Shaping a nanobody against a transposase zinc-binding protein

The starting design is a 117-residue nanobody that lays all three of its CDR loops against a bacterial transposase zinc-binding domain-containing protein. Every structure and binding effect described here comes from computation, not from measurement.

Target sequence: MATTLEALKAARTDYFRAHWENEELIMEPHCACGEELDEDYYCGSCRRTCNCRFVLCEDARSLEVMQKFIHGNPDFRDFRADVLAGGVED

Starting nanobody: QVQLQESGGGLVEAGGSLRLSCLGSGLIFGLKSVGWFRQAPGKEREFVASISIFTDSTNYADSVKGRFTISRDNAKNTVYLQMSSLKPEDTAVYYCAGLTYRERPVWGQGTQVTVSS

In silico complex, binder last:
Amino acid sequence: MATTLEALKAARTDYFRAHWENEELIMEPHCACGEELDEDYYCGSCRRTCNCRFVLCEDARSLEVMQKFIHGNPDFRDFRADVLAGGVED
Amino acid sequence: QVQLQESGGGLVEAGGSLRLSCLGSGLIFGLKSVGWFRQAPGKEREFVASISIFTDSTNYADSVKGRFTISRDNAKNTVYLQMSSLKPEDTAVYYCAGLTYRERPVWGQGTQVTVSS
Repeated sequence: MATTLEALKAARTDYFRAHWENEELIMEPHCACGEELDEDYYCGSCRRTCNCRFVLCEDARSLEVMQKFIHGNPDFRDFRADVLAGGVED
Repeated sequence: QVQLQESGGGLVEAGGSLRLSCLGSGLIFGLKSVGWFRQAPGKEREFVASISIFTDSTNYADSVKGRFTISRDNAKNTVYLQMSSLKPEDTAVYYCAGLTYRERPVWGQGTQVTVSS
């Protein structure tokens, strides 16, 4: 299972981008349009407050952590997680 | 958008135990860690303990190491501070604090812990 940024944009799905920094998992909120959001979740480009309920994981390890976290709490029943398709160019 | 509410403070005798709770509400996915700080009258707020939201890695101040335990219950959106072997110098207002992914604090209102001799 994998998800592209293009698919999220087309579906107008706001998301968290999950990645590792110094052994810590970081959740960065994004608008469906791709803009990184601040703690108010407001997207200036789209002029709306975003509702991030999808977790886009940069690797399989982060997906495993996020699925356990989401499934461990019924308050997150509307959350979904998947791995970013397409990879990152170096 | 995240709100934190402390509970469990009170008066306890030296050598006693107390458990503090920090209930989170709102979207906690924007936090990387939650922790406890304390402030005694006339002193600066000091770090006590923290726990990483997604990995459960813990850190403790040297002054509480071995006596205090921080833990998290994901199902309840709650972080606990189990305090044991309490000393009068542990008397303070204890604050729950969340740290956002941009390193900005979100503070609770505080709960008073008083340790009598």

Residues are numbered sequentially along each chain, without an antibody scheme. CDR1 and CDR2 cover a hydrophobic patch that includes target F16, M66, F69, F76 and F79, while CDR3 faces the target's acidic E36, D38 and E39. Each candidate mutates the nanobody and is compared with the baseline, the best design so far.

1. S33→A + R104→S. In CDR1, S33 only grazes target E24, while R104 in CDR3 forms salt bridges with target D38 and E39. The candidate comes out behind in the prediction. Neither new residue holds a steady contact, and the missing salt bridges may contribute, though the two mutations cannot be separated.

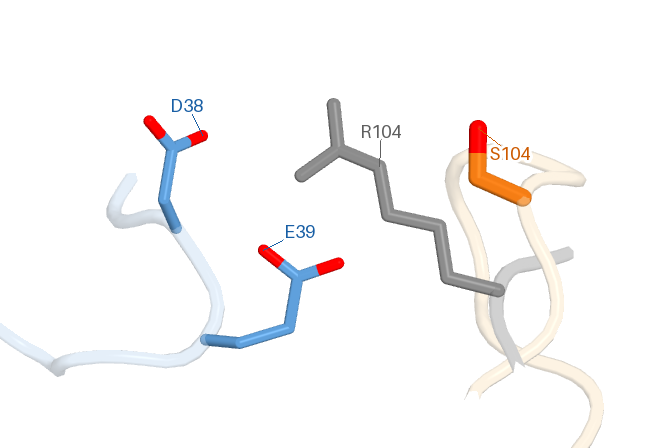
R104→S beside target D38 and E39, with the old side chain gray, the new one orange and target residues blue. The close-ups each come from a single predicted structure, whose polar contacts are dashed; the text follows the consensus of the predictions, so the two can differ.

2. Y101→N + R102→F. Y101 rests on target E28 and P29 and hydrogen-bonds to the L37 backbone, and R102 pairs with target E36 and D38. The predicted loss is large, with no reliable placement of the nanobody. Giving up both a broad ring and a positive charge probably leaves CDR3 little to hold on with.

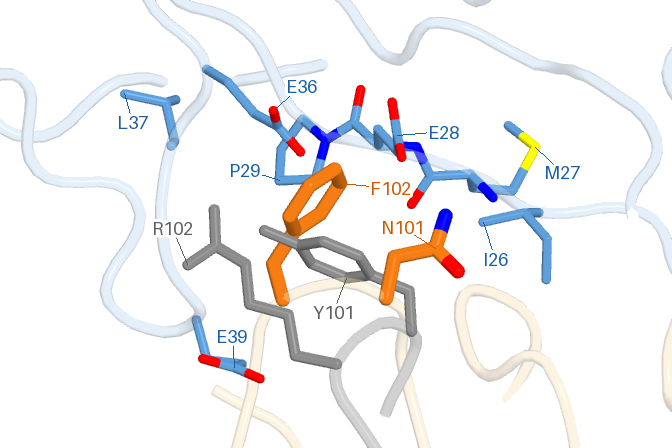
Y101→N + R102→F overlaid on the baseline's pose, near target E28, P29, E36 and L37.

3. F29→I + G30→I. F29 sits among target F16, V55, M66, F69, I70, F76 and F79, while G30 just brushes target F16 and Y41. This pair comes out ahead in the prediction and becomes the baseline. I29 keeps target M66, F69, F76 and F79 and adds M27, while I30 takes over F16. Two branched side chains may cover the patch better than one ring.

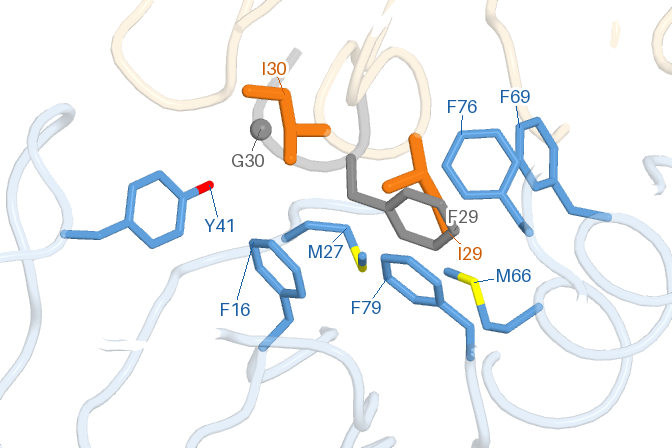
F29→I + G30→I among target F16, M27, M66, F69, F76 and F79.

4. I29→L + R104→N. I29 lies in the target's hydrophobic patch, and R104 now pairs only with target E39. The prediction is essentially unchanged, so the baseline stays. L29 trades target M27 and M66 for F16, and N104 hydrogen-bonds to target E39. A neutral polar group may be enough at 104, unless the mutations offset each other.

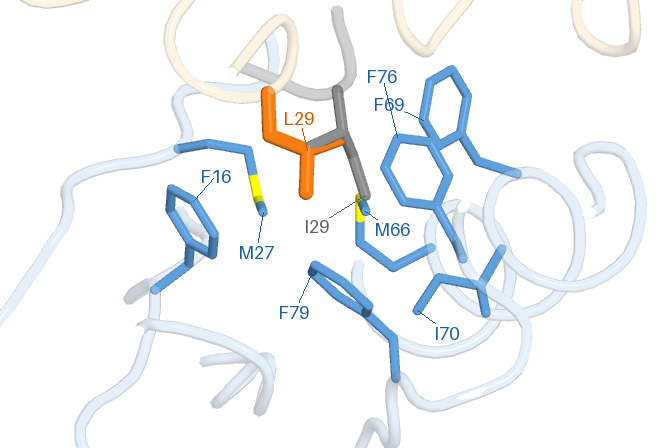
I29→L with target F16, M27, M66, F69, F76 and F79.

5. L27→F + Y101→D. L27 touches target F79, and Y101 spans target I26 through P29 while bonding to the L37 backbone. The result is a predicted loss. F27 contacts target F16 and R53 instead, and D101 keeps only target I26 while bringing its negative charge near target E21. Lost packing and repulsion are both plausible causes.

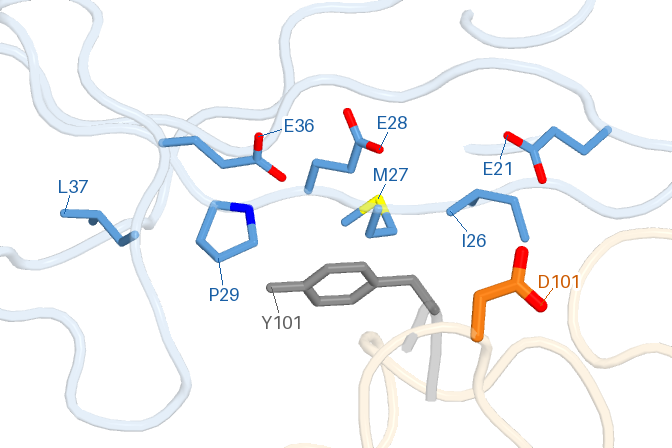
Y101→D near target E21, I26, E28, P29 and L37.

6. F54→Y + S57→T. In CDR2, F54 nestles against target L25, V65, M66 and F69, whereas S57 has no lasting contact. A predicted gain makes this the new baseline. Y54 keeps those partners and adds target M27, and T57 stays clear of the target. The ring is the likelier contributor, although no hydrogen bond from its hydroxyl explains the gain.

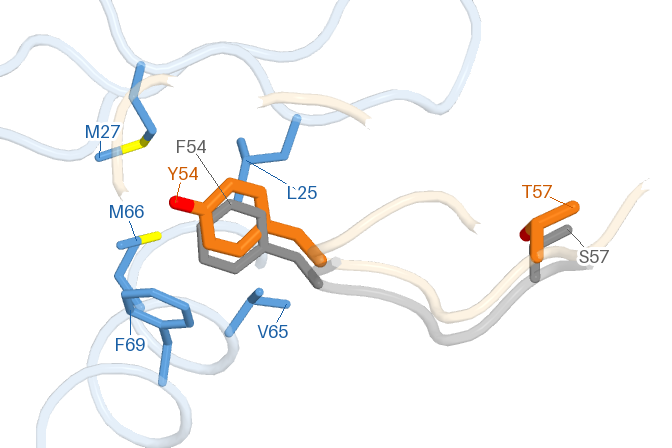
F54→Y + S57→T, with target L25, M27, V65, M66 and F69.

7. S33→T + Y54→F. S33 skims target E24, and Y54 fills the site between target L25 and F69. The candidate falls behind in the prediction. T33 and F54 touch the same residues as their predecessors, so their contacts do not explain it, though binder I30, T100 and Y101 stop packing on target E39. This fits a preference for tyrosine at 54 without isolating it.

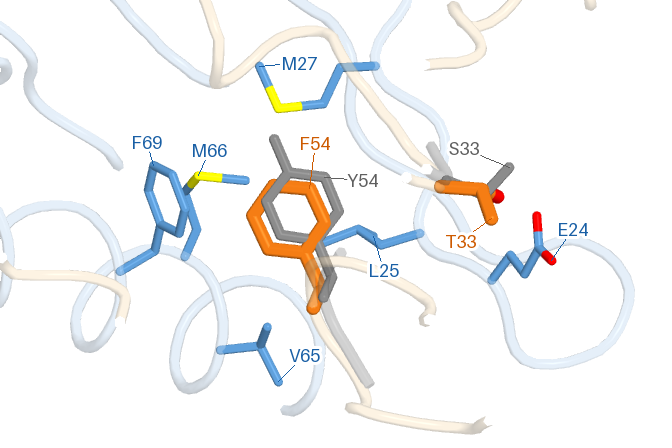
S33→T + Y54→F near target E24, L25, M27, M66 and F69.

8. S52→H + Y101→D. S52 lies at the edge of target E24. Y101 covers target M27, E28, P29 and E39 and bonds to the backbone from L37 to E39. The candidate comes out far behind in the prediction, with no dependable binding arrangement. Aspartate again seems ill suited to this acidic surface, and histidine may add crowding.

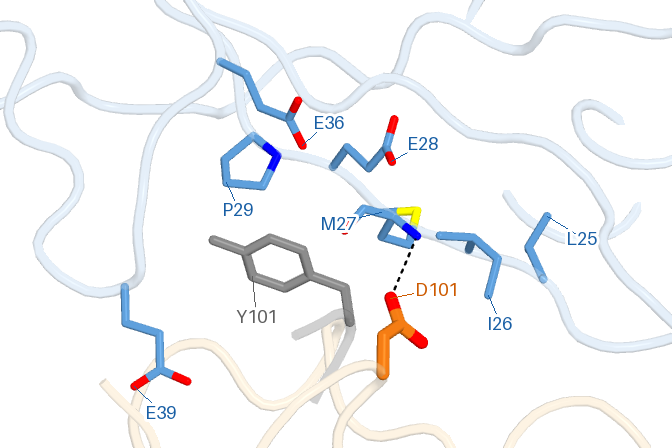
Y101→D near target I26, M27, E28, P29, E36 and E39.

9. I28→V + I53→W. I28 leans on target F76, and I53 scarcely reaches target F69. The mutations bring a predicted gain and are carried forward in the baseline. V28 keeps its partner, while W53 now packs against target F69, plausibly because the larger ring closes the gap. Binder K32 also regains a salt bridge to target E24, and R102 forms one with target E39.

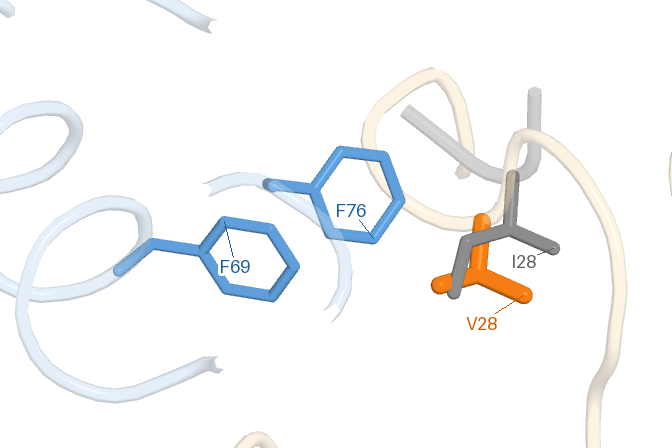
I28→V, with target F69 and F76.

10. S33→A + T55→D. S33 still only grazes target E24, and T55 rests on target W20. A large predicted loss follows, and the complex cannot be modelled with confidence. Aspartate may be a poor partner for the tryptophan ring, but S33→A also appeared in an earlier losing candidate and could share the blame.

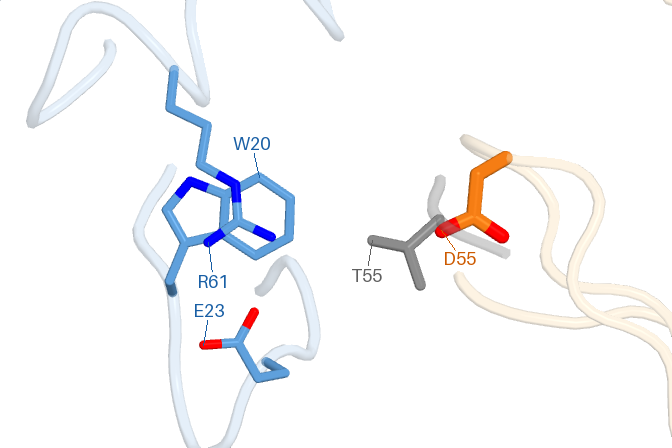
T55→D near target W20, E23 and R61.

11. G26→D + Y101→R. G26 is at the fringe of target F76, and Y101 covers target M27 to P29 and bonds to the L37 backbone. In the prediction, this candidate comes out behind. D26 meets target D75, and R101 keeps the backbone bond and pairs with target E36, but loses M27 and P29. Binder K32 and R102 each lose a salt bridge too, so the new pairing may not cover the cost.

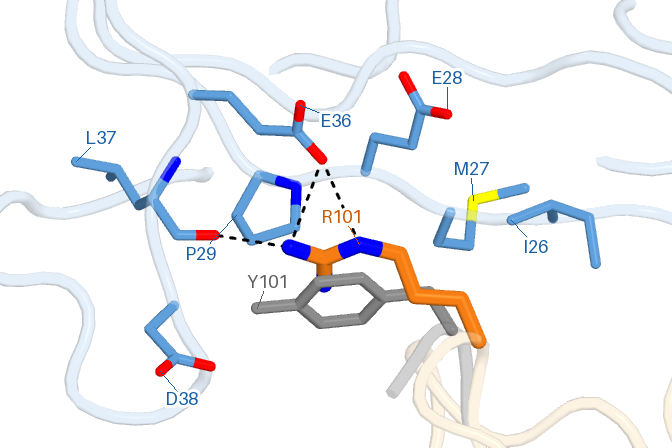
Y101→R with target I26, E28, P29, E36 and L37.

12. I29→M + T57→I. I29 contacts target M27, M66, F69, F76 and F79, while T57 hardly meets target E23. The outcome is a predicted loss. M29 gives up both target methionines for F16, and I57 presses against target E23. The unbranched chain may fit less snugly, or isoleucine may suit its charged neighbor poorly.

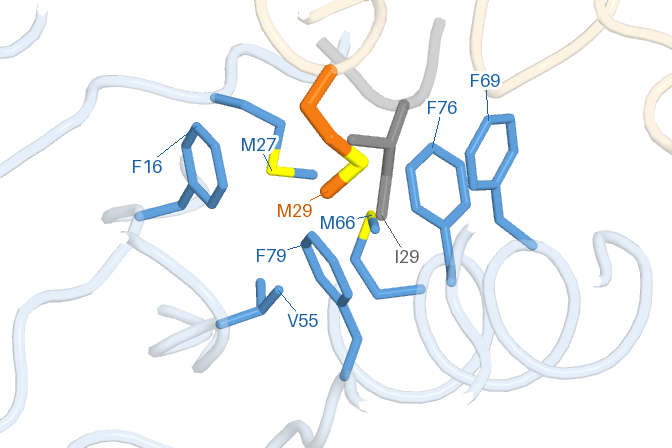
I29→M among target F16, M27, M66, F69, F76 and F79.

13. I29→L + L31→I. I29 holds the same hydrophobic site, and L31 lightly touches target L25. Here the design slips behind in the prediction. L29 again swaps target M27 and M66 for F16, and I31 has no stable contact. Since leucine at 29 was tolerated in candidate 4, the cost may come from position 31 or from the altered baseline.

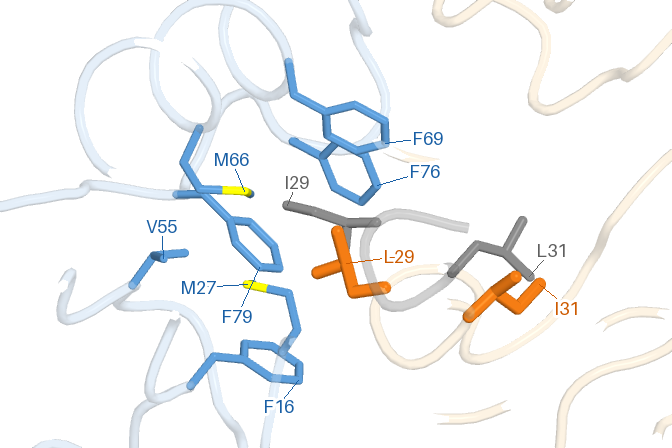
I29→L + L31→I, with target F16, M27, M66, F69 and F76.

14. K32→E + S52→R. K32 lies along target I26 and forms a salt bridge with target E24, and S52 borders target E23 and E24. The prediction puts this pair far behind. E32 now places a negative charge beside target E24, while R52 packs on target E23 without a salt bridge. Turning attraction into repulsion is the likeliest cause.

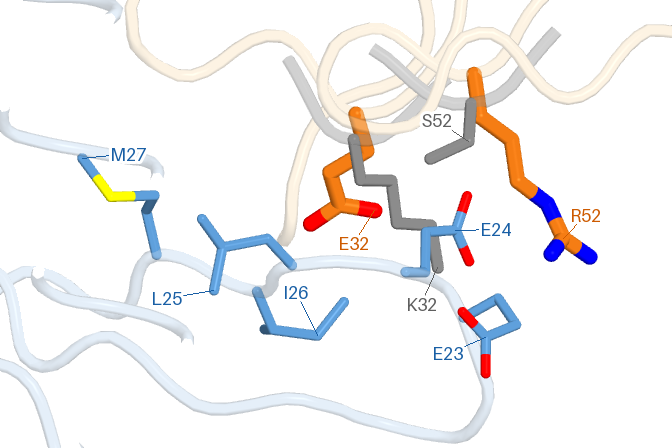
K32→E + S52→R beside target E23, E24 and I26.

15. Y54→Q + R102→K. Y54 packs against target L25, V65, M66 and F69, and R102 bridges to target D38 and E39. Together they give a large predicted loss. Q54 retains only target F69, and K102 barely reaches the acidic loop. Glutamine probably underfills the hydrophobic site, and lysine seems unable to reproduce the pairing of arginine's broader charged group.

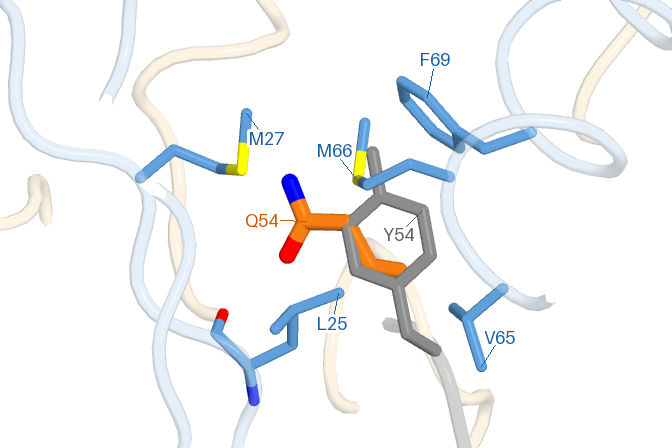
Y54→Q with target L25, M27, V65, M66 and F69.

16. Y54→N + Y101→I. One tyrosine sits against target L25, V65, M66 and F69, the other over target M27 to P29. The candidate lands far behind in the prediction. N54 hydrogen-bonds to the target L25 backbone but loses the helix residues. I101 keeps target M27 and P29, but has no hydroxyl to bond with L37. Both side chains appear too small for their sites.

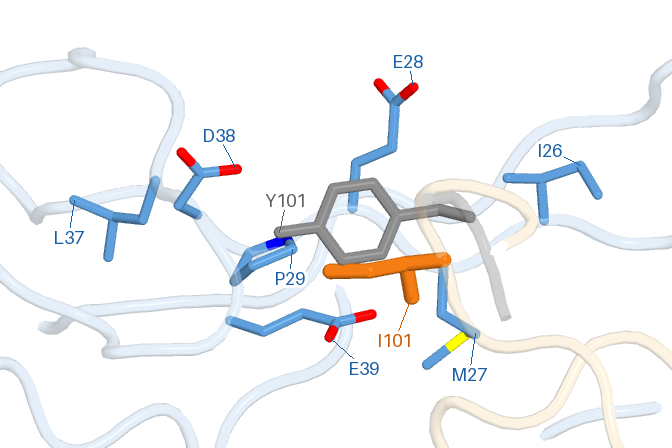
Y101→I near target M27, E28, P29 and L37.

17. L27→R + Y54→H. L27 is now only loosely near target F16, Y41, R53, F76 and F79, while Y54 has its usual hydrophobic partners. The change is a predicted loss. R27 bonds to the backbone of target E39 and D40 and packs on target Y41. H54 touches target L25, M27 and F69 but misses V65 and M66, suggesting that a smaller, more polar ring falls short.

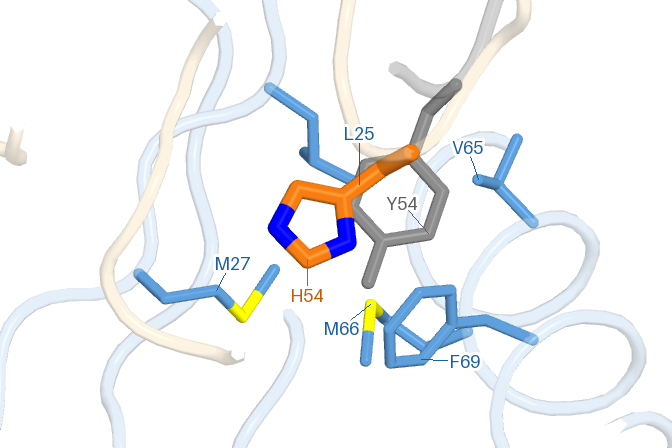
Y54→H with target L25, M27, V65, M66 and F69.

The best design overall is candidate 9, which carries I28→V + F29→I + G30→I + I53→W + F54→Y + S57→T. It comes out far ahead of the start in the prediction, and its interface is modelled with confidence.

Final nanobody: QVQLQESGGGLVEAGGSLRLSCLGSGLVIILKSVGWFRQAPGKEREFVASISWYTDTTNYADSVKGRFTISRDNAKNTVYLQMSSLKPEDTAVYYCAGLTYRERPVWGQGTQVTVSS

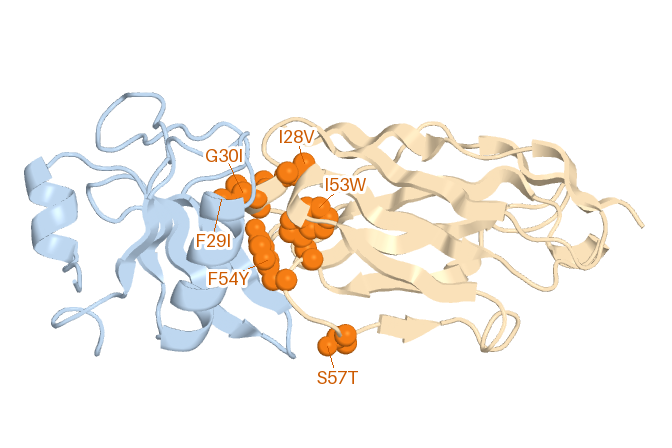
The final complex, with the target pale blue, the binder pale orange and the side chains that differ from the start as orange spheres.

The predictions favor broad hydrophobic coverage of this target. Binder V28, I29 and I30 spread over target F16, M27, M66, F69, F76 and F79, with W53 adding a ring against F69. Binder position 54 does best with a large aromatic, preferably tyrosine, reaching from target L25 to V65 and M66. Binder T55 rests on target W20, and framework N74 and N77 supply hydrogen bonds around target N73 and D75.

On the acidic side, the predictions favor binder K32 opposite target E24, R102 opposite D38 and E39, and a tyrosine at 101 that combines packing with a bond to the target's L37 backbone. They disfavor acidic residues at binder positions 32, 55 and 101, smaller polar residues at 54, and replacing Y101 or R102. Because every candidate changes two residues, these preferences remain inferences from pairs.